User: The target is UPF0102 protein BF0706 from Bacteroides fragilis: MAEHNLLGKAGEDAAVDYLERHDYVIRHRNWRKGHFELDIVAAKNGELIIVEVKTRSDTDFALPQDAVTPQKIRRTVIAADTYIKLFQIDEPVRFDIITVIGKTGNFRIEHIKEAFYPPLF

The starting minibinder is: SKEEKEFLKEMEEWRDIALWFYRRNLRALKRRGDKEKIKKLDELFENYLSKMREIIINFFKERQ

Folding the sequences together gives this model.
Amino acid sequence: MAEHNLLGKAGEDAAVDYLERHDYVIRHRNWRKGHFELDIVAAKNGELIIVEVKTRSDTDFALPQDAVTPQKIRRTVIAADTYIKLFQIDEPVRFDIITVIGKTGNFRIEHIKEAFYPPLF
Amino acid sequence: SKEEKEFLKEMEEWRDIALWFYRRNLRALKRRGDKEKIKKLDELFENYLSKMREIIINFFKERQ
């Protein structure tokens, strides 16, 4: 439990570092308002990018049923809509997933751009 | 049937999410006058709806 929480936090740090190294500007991390939360809100090339971060150890498998469900995406969309209205965002919006795989200090990054349109469609 | 109603409700939720995404981005791109990205957005949305239609058709075919 405690190590898993540290892995998740370290994984988010790795995701932020990855994004910054690829010229994304981080606007918010762990943004919360009421029940709504967004892992990372970034900007690049005039787009607002909502990034969900998943952390997994080397031994965890990414199964097809680990794909994003409508219910999960709906919560993220509502949170993003709230963020957009609050900050009066005028940019196109994109949803990305970053999966951080491995252990603290030895992470591999998988960046799925435009994950909002689930691949199972 | 109950299973069919749940399936169609889920498809409606996916459609609503896609429509929100489309309308949000269309408004932003129109404000910028970015015709090429609008064309790409239209294609992405049309492809999404086409895939959804195919999934719905196949769901009911397999149940016949």
């Amino acid at each position: 439990m405690a190590e898993h929480n540290l892995l998740g936090k370290a994984g988010e740090d790795a995701a932020v570092d990855y994004l910054e190294r690829h010229d994304y500007v981080i606007r918010h991390r762990n943004w919360r308002k009421g029940h709504f939360e967004l892992d990372i809100v970034a900007a690049k090339n005039g787009e607002l990018i909502i990034v969900e971060v998943k952390t997994r150890s080397d031994t965890d498998f990414a199964l097809p049923q680990d794909a994003v469900t409508p219910q999960k995406i709906r919560r993220t969309v509502i949170a993003a809509d709230t963020y957009i209205k609050l900050f009066q965002i005028d940019e196109p919006v994109r949803f990305d997933i970053i999966t951080v795989i491995g252990k603290t200090g030895n992470f591999r990054i998988e960046h799925i751009k435009e994950a909002f349109y689930p691949p199972l469609f | 049937s109950k299973e069919e109603k749940e399936f169609l409700k889920e498809m409606e939720e996916w459609r609503d999410i896609a429509l929100w995404f489309y309308r949000r981005n269309l408004r932003a791109l129109k404000r910028r006058g970015d015709k090429e990205k609008i064309k790409k957005l239209d294609e992405l949305f049309e492809n999404y709806l086409s895939k959804m239609r195919e999934i719905i058709i196949n769901f009911f075919k397999e149940r016949q």

Advisor: Every structure and binding outcome here is a prediction from a modelled interface, not a measurement.

User: The first variant has the binder mutations p.Glu10Asp, p.Phe21Gln and p.Leu29Tyr. Glu10 rests on target Pro70, Phe21 on target Phe116 and Tyr117, and Leu29 on target Pro92. Does binding drop?

Advisor: No, predicted binding climbs, making this the best design so far. Asp10 hydrogen-bonds to target Gln71, Gln21 to the backbone of target Phe116, and Tyr29 to target Glu47. Adding polar bonds while retaining packing probably helps, though no mutation can be singled out.

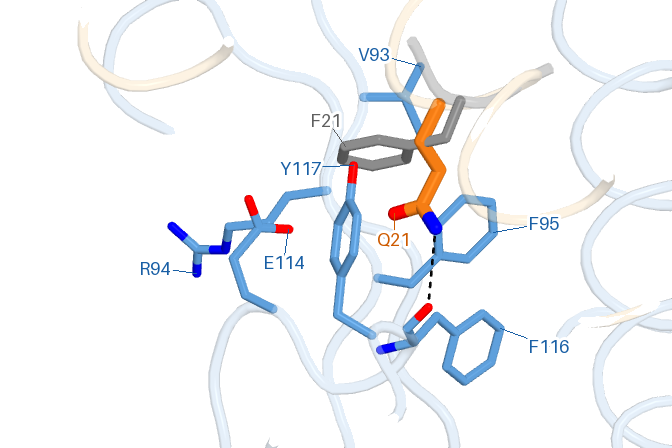
p.Phe21Gln near target Phe95, Phe116 and Tyr117, with the old side chain gray, the new one orange and target residues blue. Here and below, any dashes link polar atoms that lie close in one sampled model; a bond that most other predictions lack is treated as absent in the text.

User: Are p.Asp10Arg, p.Arg31Lys and p.Lys37Ile likely to hurt? Asp10 bonds to target Gln71, Arg31 to the backbone of target Asp90, and Lys37 pairs with target Glu47.

Advisor: Yes, badly, by prediction, so they are dropped. No reliable bound arrangement emerges. Disturbing three polar links together may be too much.

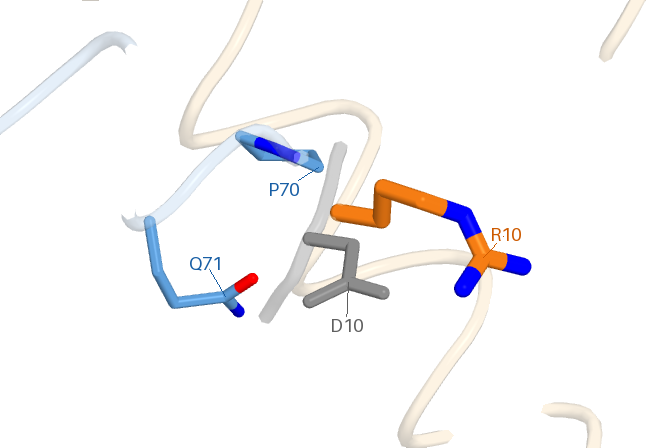
p.Asp10Arg near target Pro70 and Gln71.

User: Glu13 grazes target Pro70, Gln71 and Arg74, while Ala28 sits on target Pro92. Evaluate p.Glu13Asp with p.Ala28Arg: better, worse or equivalent?

Advisor: A worse predicted binder, so neither stays. Asp13 forms a salt bridge with target Arg74, and Arg28 with target Asp90, but binder Gln21 and Arg31 lose their hydrogen bonds to the target's backbone. Exposed charge pairs may not repay that loss.

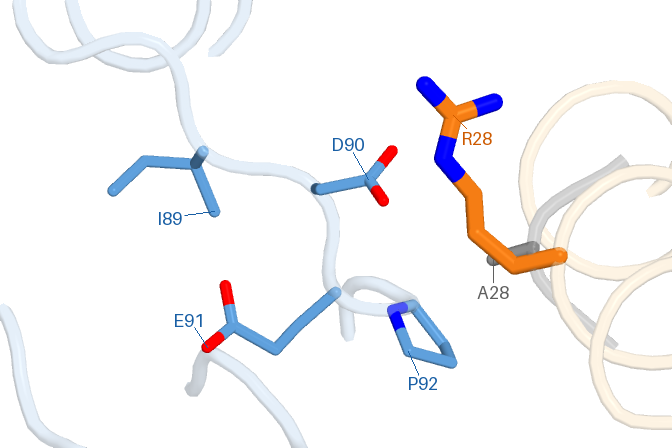
p.Ala28Arg near target Asp90, Glu91 and Pro92.

User: Trp14 covers target Pro70, Ile73 and Phe121; Gln21 and Asn25 bond to the backbone of target Phe116 and Val93, respectively. After p.Trp14Glu, p.Gln21Ile and p.Asn25Ile, is binding more or less avid?

Advisor: Far less avid, the prediction suggests, and the variant is discarded. No convincing complex forms. Isoleucine side chains cannot make those hydrogen bonds, and glutamate probably suits the greasy patch poorly.

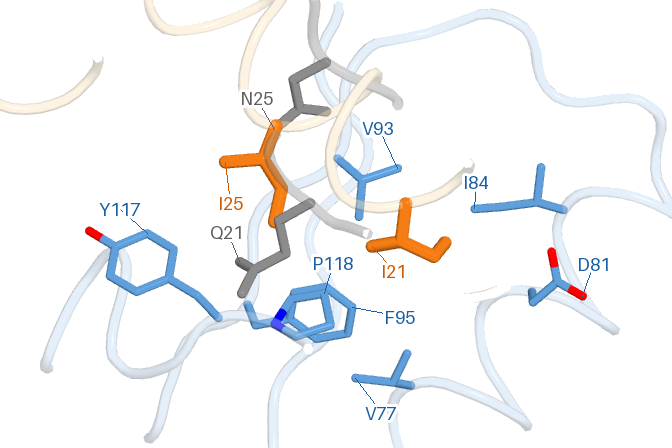
p.Gln21Ile and p.Asn25Ile near target Val93, Phe95 and Tyr117.

User: Tyr22 brushes target Tyr117, Arg24 bonds to the backbone of target Ile89 and Glu91, and Lys37 pairs with target Glu47. How do p.Tyr22Leu, p.Arg24Glu and p.Lys37Tyr affect the bound state?

Advisor: It is predicted to be destabilised, so the best design so far stands. Leu22 and Tyr37 make no lasting contact, and Glu24 lies near the like charge of target Asp81. This acidic region seems to prefer positive partners.

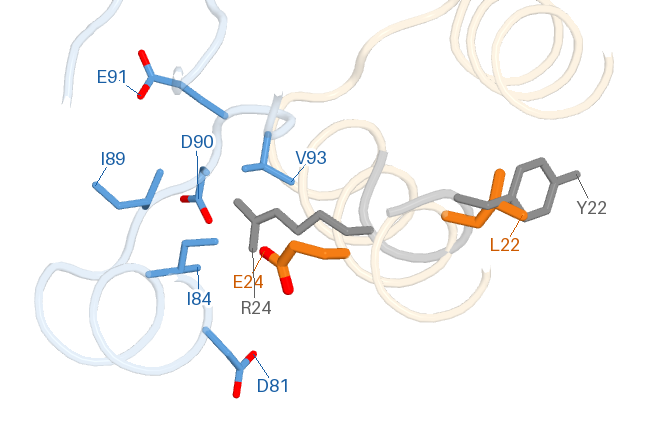
p.Arg24Glu and p.Tyr22Leu, with target Asp81, Ile84, Ile89 and Glu91.

User: Glu13 lies at the interface's edge, Trp14 on target Pro70, Ile73 and Phe121, and Ile17 on target Pro70, Ile73 and Arg74. Judge p.Glu13Asp, p.Trp14Leu and p.Ile17Ala: does binding drop?

Advisor: No, predicted binding climbs sharply, and this becomes the best design so far. Leu14 fits against target Ile73 and Pro118, while Asp13 and Ala17 make only glancing contact. Binder Ala18 gains packing on target Phe116 and a backbone hydrogen bond with target Tyr117. Less bulk plausibly lets the first helix settle closer.

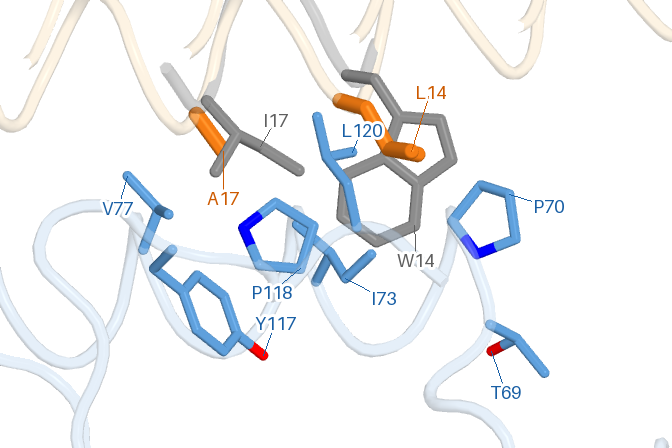
p.Trp14Leu and p.Ile17Ala near target Pro70, Ile73 and Pro118.

User: Tyr29 touches target Pro92. Tyr48 and Lys51 lean on target Leu120 and bond to the backbone of target Pro118 and Leu120, respectively. Would p.Tyr29Phe, p.Tyr48Arg and p.Lys51Ile hurt?

Advisor: Yes, the model expects so, and they are set aside. Phe29 still touches target Pro92, while Arg48 meets target Tyr117 and Ile51 target Pro118. Both backbone bonds vanish, along with binder Ala18's contacts, suggesting a looser hold on the target's tail.

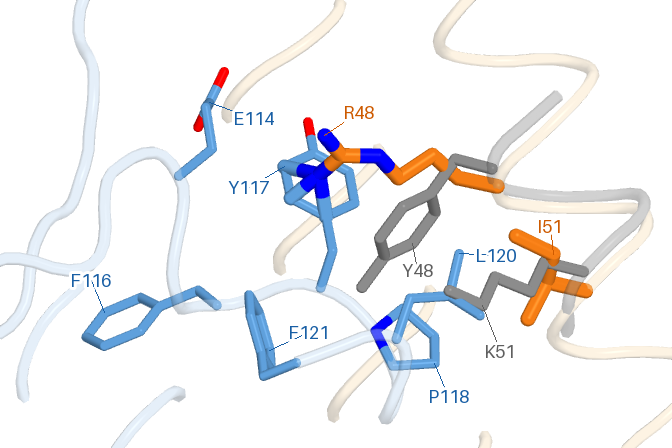
p.Tyr48Arg and p.Lys51Ile near target Tyr117, Pro118 and Leu120.

User: Ala28 rests on target Pro92 and Leu44 on target Ala115. Is a variant with p.Ala28Arg and p.Leu44Arg better, worse or equivalent?

Advisor: Worse, as predicted, so it is not kept. Arg28 pairs with target Asp90 and Arg44 with target Glu114, but binder Leu14 leaves target Pro118 and Ala18 loses its contacts. The new salt bridges seem to come at the expense of close fit.

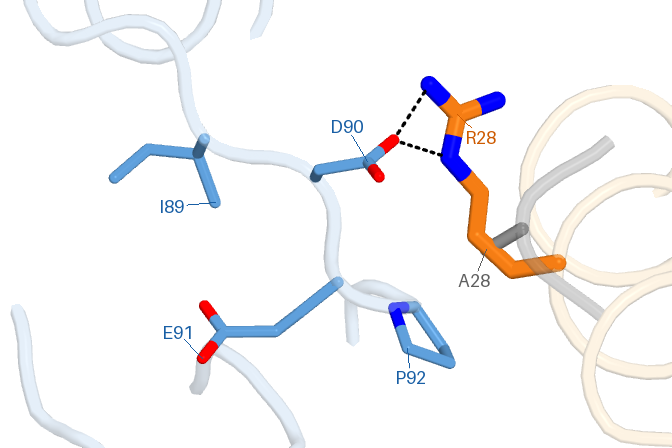
p.Ala28Arg beside target Asp90, Glu91 and Pro92.

User: Leu14 contacts target Ile73 and Pro118, and Tyr48 target Phe116, Pro118 and Leu120. Trp20 lies across target Val77, Ile84, Val93 and Phe95, hydrogen-bonding to target Asp81. After p.Leu14Val, p.Trp20Arg and p.Tyr48Met, is binding tighter or looser?

Advisor: Much looser in the model, so all are dropped. The binder shifts, with Val14 on target Ile73 and Arg74, and Met48 on target Tyr117. Arg20 pairs with target Asp81 but abandons the hydrophobic patch, probably the main cost.

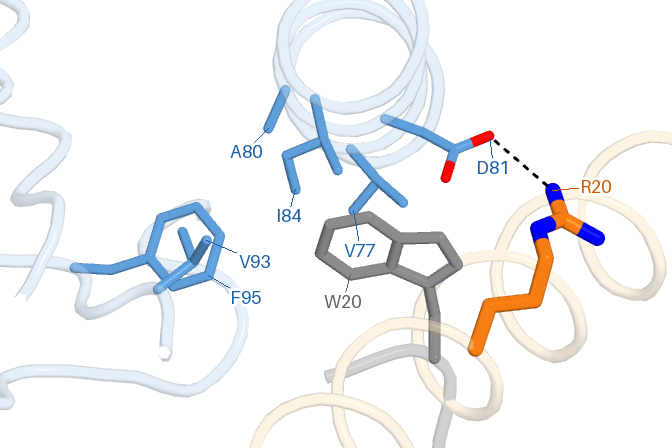
p.Trp20Arg near target Val77, Asp81, Ile84, Val93 and Phe95.

User: Gln21 now bonds to the backbone of target Val93, Ala115 and Tyr117, and Ala28 touches target Pro92. What do p.Gln21Tyr and p.Ala28Tyr do to the bound state?

Advisor: They are predicted to destabilise it greatly and go no further. Tyr21 trades those bonds for one to target Glu114, Tyr28 spreads onto target Glu91, and binder Ala18 loses its contacts. The rings may prop the helix away.

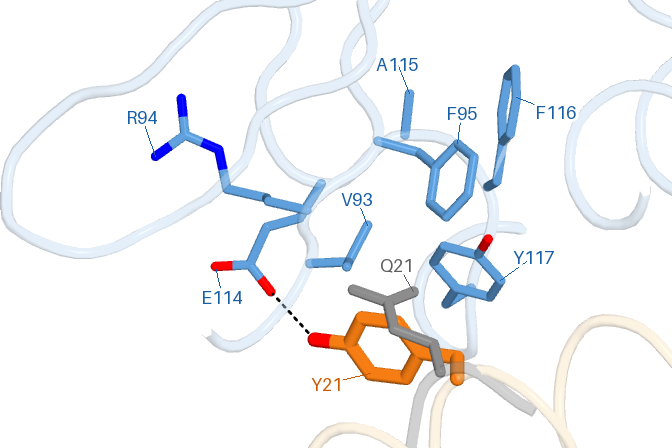
p.Gln21Tyr near target Val93, Glu114, Ala115 and Tyr117.

User: Asn25 and Arg32 both touch target Pro92 and bond to the backbone of target Val93 and Gly46, respectively. With p.Asn25His and p.Arg32Gln, does binding drop?

Advisor: Yes, predicted binding drops steeply, and the variant is discarded. The model finds no dependable placement. Backbone hydrogen bonds need precise reach, which these replacements may lack despite being polar.

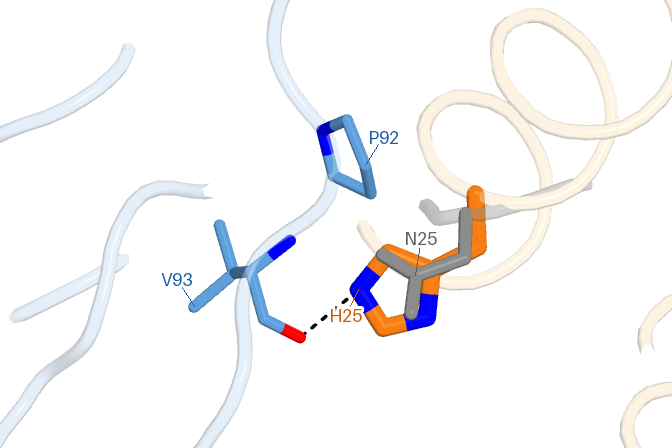
p.Asn25His near target Pro92 and Val93.

User: Lys5 has no lasting target contact, Gln21 bonds to the target's backbone, and Tyr29 rests on target Pro92. Are p.Lys5Glu, p.Gln21Ile and p.Tyr29Leu likely to hurt?

Advisor: Yes, the predicted interaction weakens, so none stays. Glu5 remains unengaged and Leu29 only skims target Pro92. Ile21 lies against target Phe95 and Tyr117 without hydrogen bonds, suggesting that hydrophobic contact alone does not replace glutamine here.

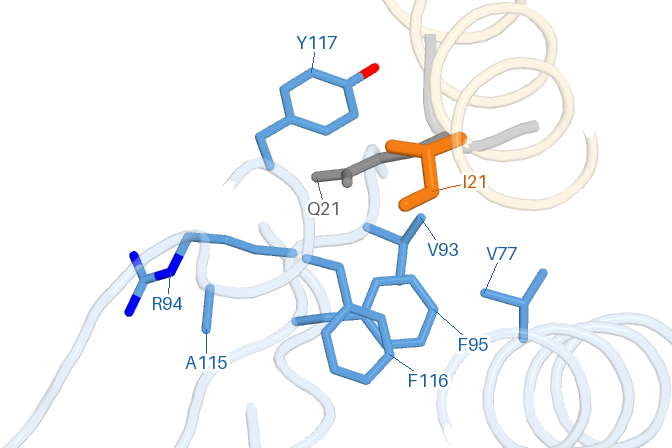
p.Gln21Ile near target Val93, Phe95 and Tyr117.

User: Gln21 holds the target's backbone, Ala28 touches target Pro92, and Met52 touches target Leu120. Evaluate p.Gln21Tyr, p.Ala28Tyr and p.Met52Leu: better, worse or equivalent?

Advisor: A far worse predicted binder, also set aside. Tyr21 meets target Phe95 and Tyr117 without the backbone bonds, Tyr28 covers target Asp90 to Pro92, and Leu52 loses contact. The tyrosine pair fares as poorly without p.Met52Leu, making it the likely cause.

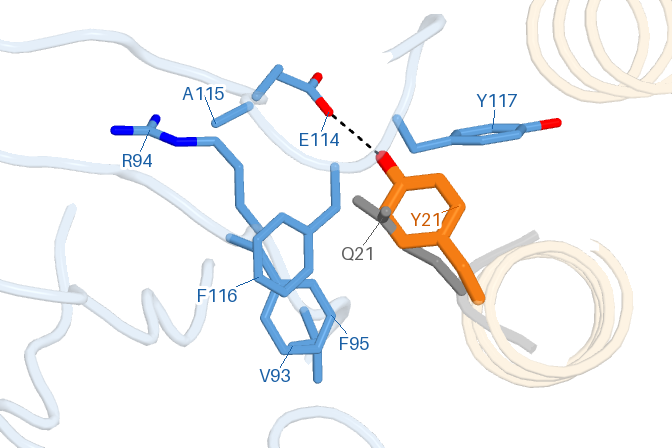
p.Gln21Tyr near target Phe95, Phe116 and Tyr117.

User: Ala18 nestles against target Phe116 and Tyr117; Arg32 and Lys51 bond to the backbone of target Gly46 and Leu120, respectively. After p.Ala18Tyr, p.Arg32His and p.Lys51Gln, is binding more or less avid?

Advisor: Much less avid, by prediction, so these are dropped. Tyr18 spans target Phe116 to Pro118, but binder Leu14 loses its packing and Gln21 its bond to target Val93. His32 disengages, and Gln51 merely rests on target Pro118. The ring may crowd a tight spot.

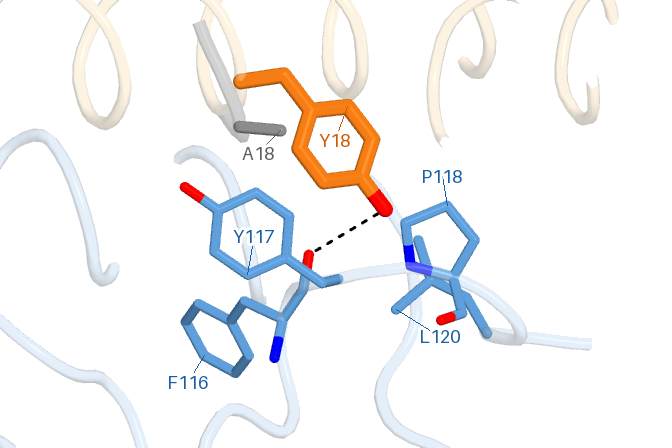
p.Ala18Tyr near target Phe116, Tyr117 and Pro118.

User: Tyr48 contacts target Phe116 and Leu120 and bonds to the backbone of target Pro118; Ile55 touches target Leu120. How would you characterise the effect of p.Tyr48Leu and p.Ile55Arg on the bound state?

Advisor: It is stabilised in the model, giving a new best design so far. Leu48 fits against target Tyr117, Pro118 and Phe121. Arg55 and binder Leu14 also reach target Phe121, and binder Asp16 pairs with target Arg74. This repacking apparently outweighs Leu14's earlier contacts and Ala18's packing on target Phe116, which are lost.

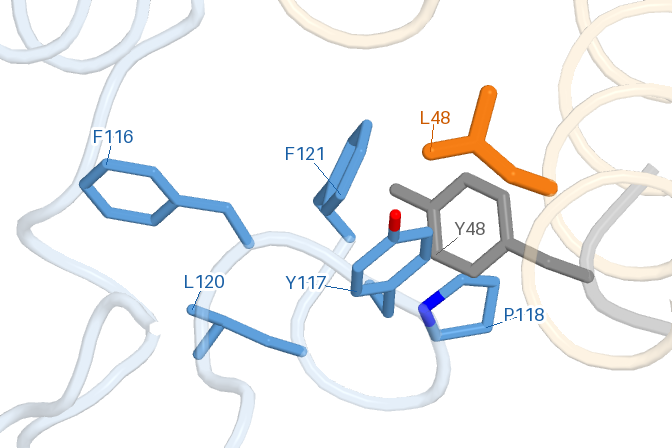
p.Tyr48Leu near target Tyr117, Pro118 and Phe121.

User: Gln21 now rests on target Phe95 and Tyr117, Asn25 bonds to the backbone of target Val93, and Leu41 grazes target Tyr117. Judge p.Gln21Glu, p.Asn25Asp and p.Leu41Arg: does binding drop?

Advisor: Yes, predicted binding falls drastically, and none is retained. No credible complex emerges. Acids at binder positions 21 and 25 would put charge against hydrophobic residues and remove hydrogen-bond donors, a plausible explanation.

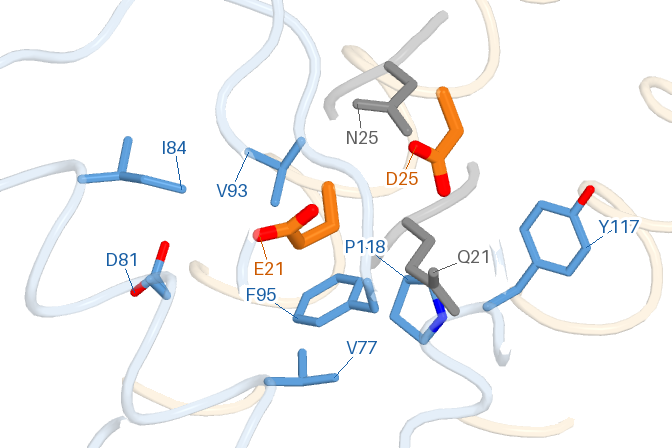
p.Gln21Glu and p.Asn25Asp near target Val93, Phe95 and Tyr117.

User: Lys35 makes no lasting target contact, and Leu48 touches target Tyr117, Pro118 and Phe121. Would p.Lys35Glu with p.Leu48Tyr hurt?

Advisor: Yes, they are expected to, so the best design so far stands. Glu35 stays unengaged. Tyr48 swaps target Phe121 for Leu120, and binder Leu14 also loses target Phe121. This supports leucine at 48, although the charge reversal could contribute.

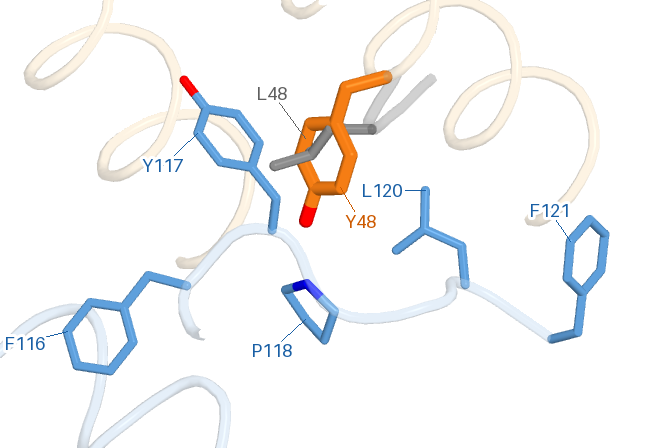
p.Leu48Tyr near target Tyr117, Pro118, Leu120 and Phe121.

User: Ala28 sits on target Pro92, Leu48 on the target's tail, and Met52 now has no stable contact. Evaluate p.Ala28Arg, p.Leu48Tyr and p.Met52Leu: better, worse or equivalent?

Advisor: Far worse, the model predicts, so they are dropped. Arg28 pairs with target Asp90 and Leu52 stays unengaged. Tyr48 and binder Leu14 lose target Phe121, and binder Asp16 stops packing on target Arg74. Again, added bulk seems to spoil the fit.

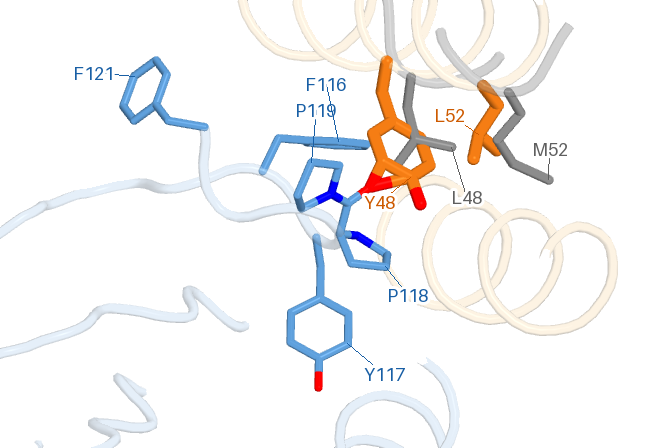
p.Leu48Tyr and p.Met52Leu, with target Tyr117, Pro118, Pro119 and Phe121.

User: Which design is best overall?

Advisor: It carries p.Glu10Asp, p.Glu13Asp, p.Trp14Leu, p.Ile17Ala, p.Phe21Gln, p.Leu29Tyr, p.Tyr48Leu and p.Ile55Arg, and is predicted to bind far better than the start, with a confidently modelled interface.

Its sequence is: SKEEKEFLKDMEDLRDAALWQYRRNLRAYKRRGDKEKIKKLDELFENLLSKMRERIINFFKERQ

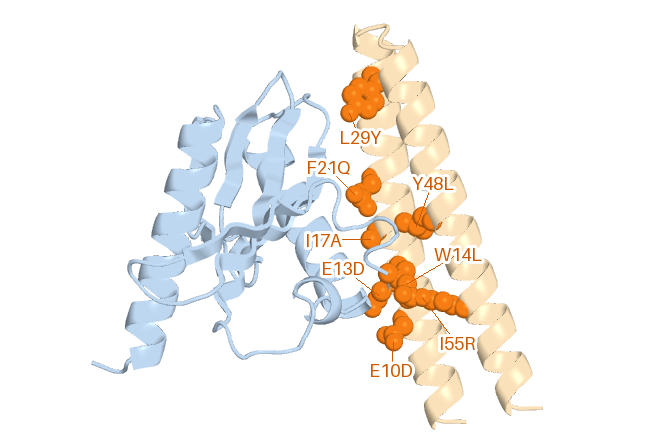
The whole final complex, with the target pale blue, the binder pale orange and side chains that differ from the start as orange spheres.

User: What does this target want from a binder?

Advisor: The predictions favor a close-fitting first helix, with Trp20 covering target Val77, Ile84, Val93 and Phe95 while bonding to target Asp81. Around it, they favor modest side chains at binder positions 14, 17, 18 and 28, and neutral amides at 21 and 25. Binder Arg24, Asn25, Arg31 and Arg32 bond to the target's backbone, Tyr29 and Lys37 engage target Glu47, and Asp16 pairs with target Arg74. On the second helix, Leu48 and Arg55 meet the target's tail at Phe121.

Since mutations come in groups, individual preferences are inferences. Still, the predictions disfavor bulk at binder positions 18 and 28, replacing Gln21, acids at 24 or 25, and salt bridges gained at the cost of packing or backbone hydrogen bonds.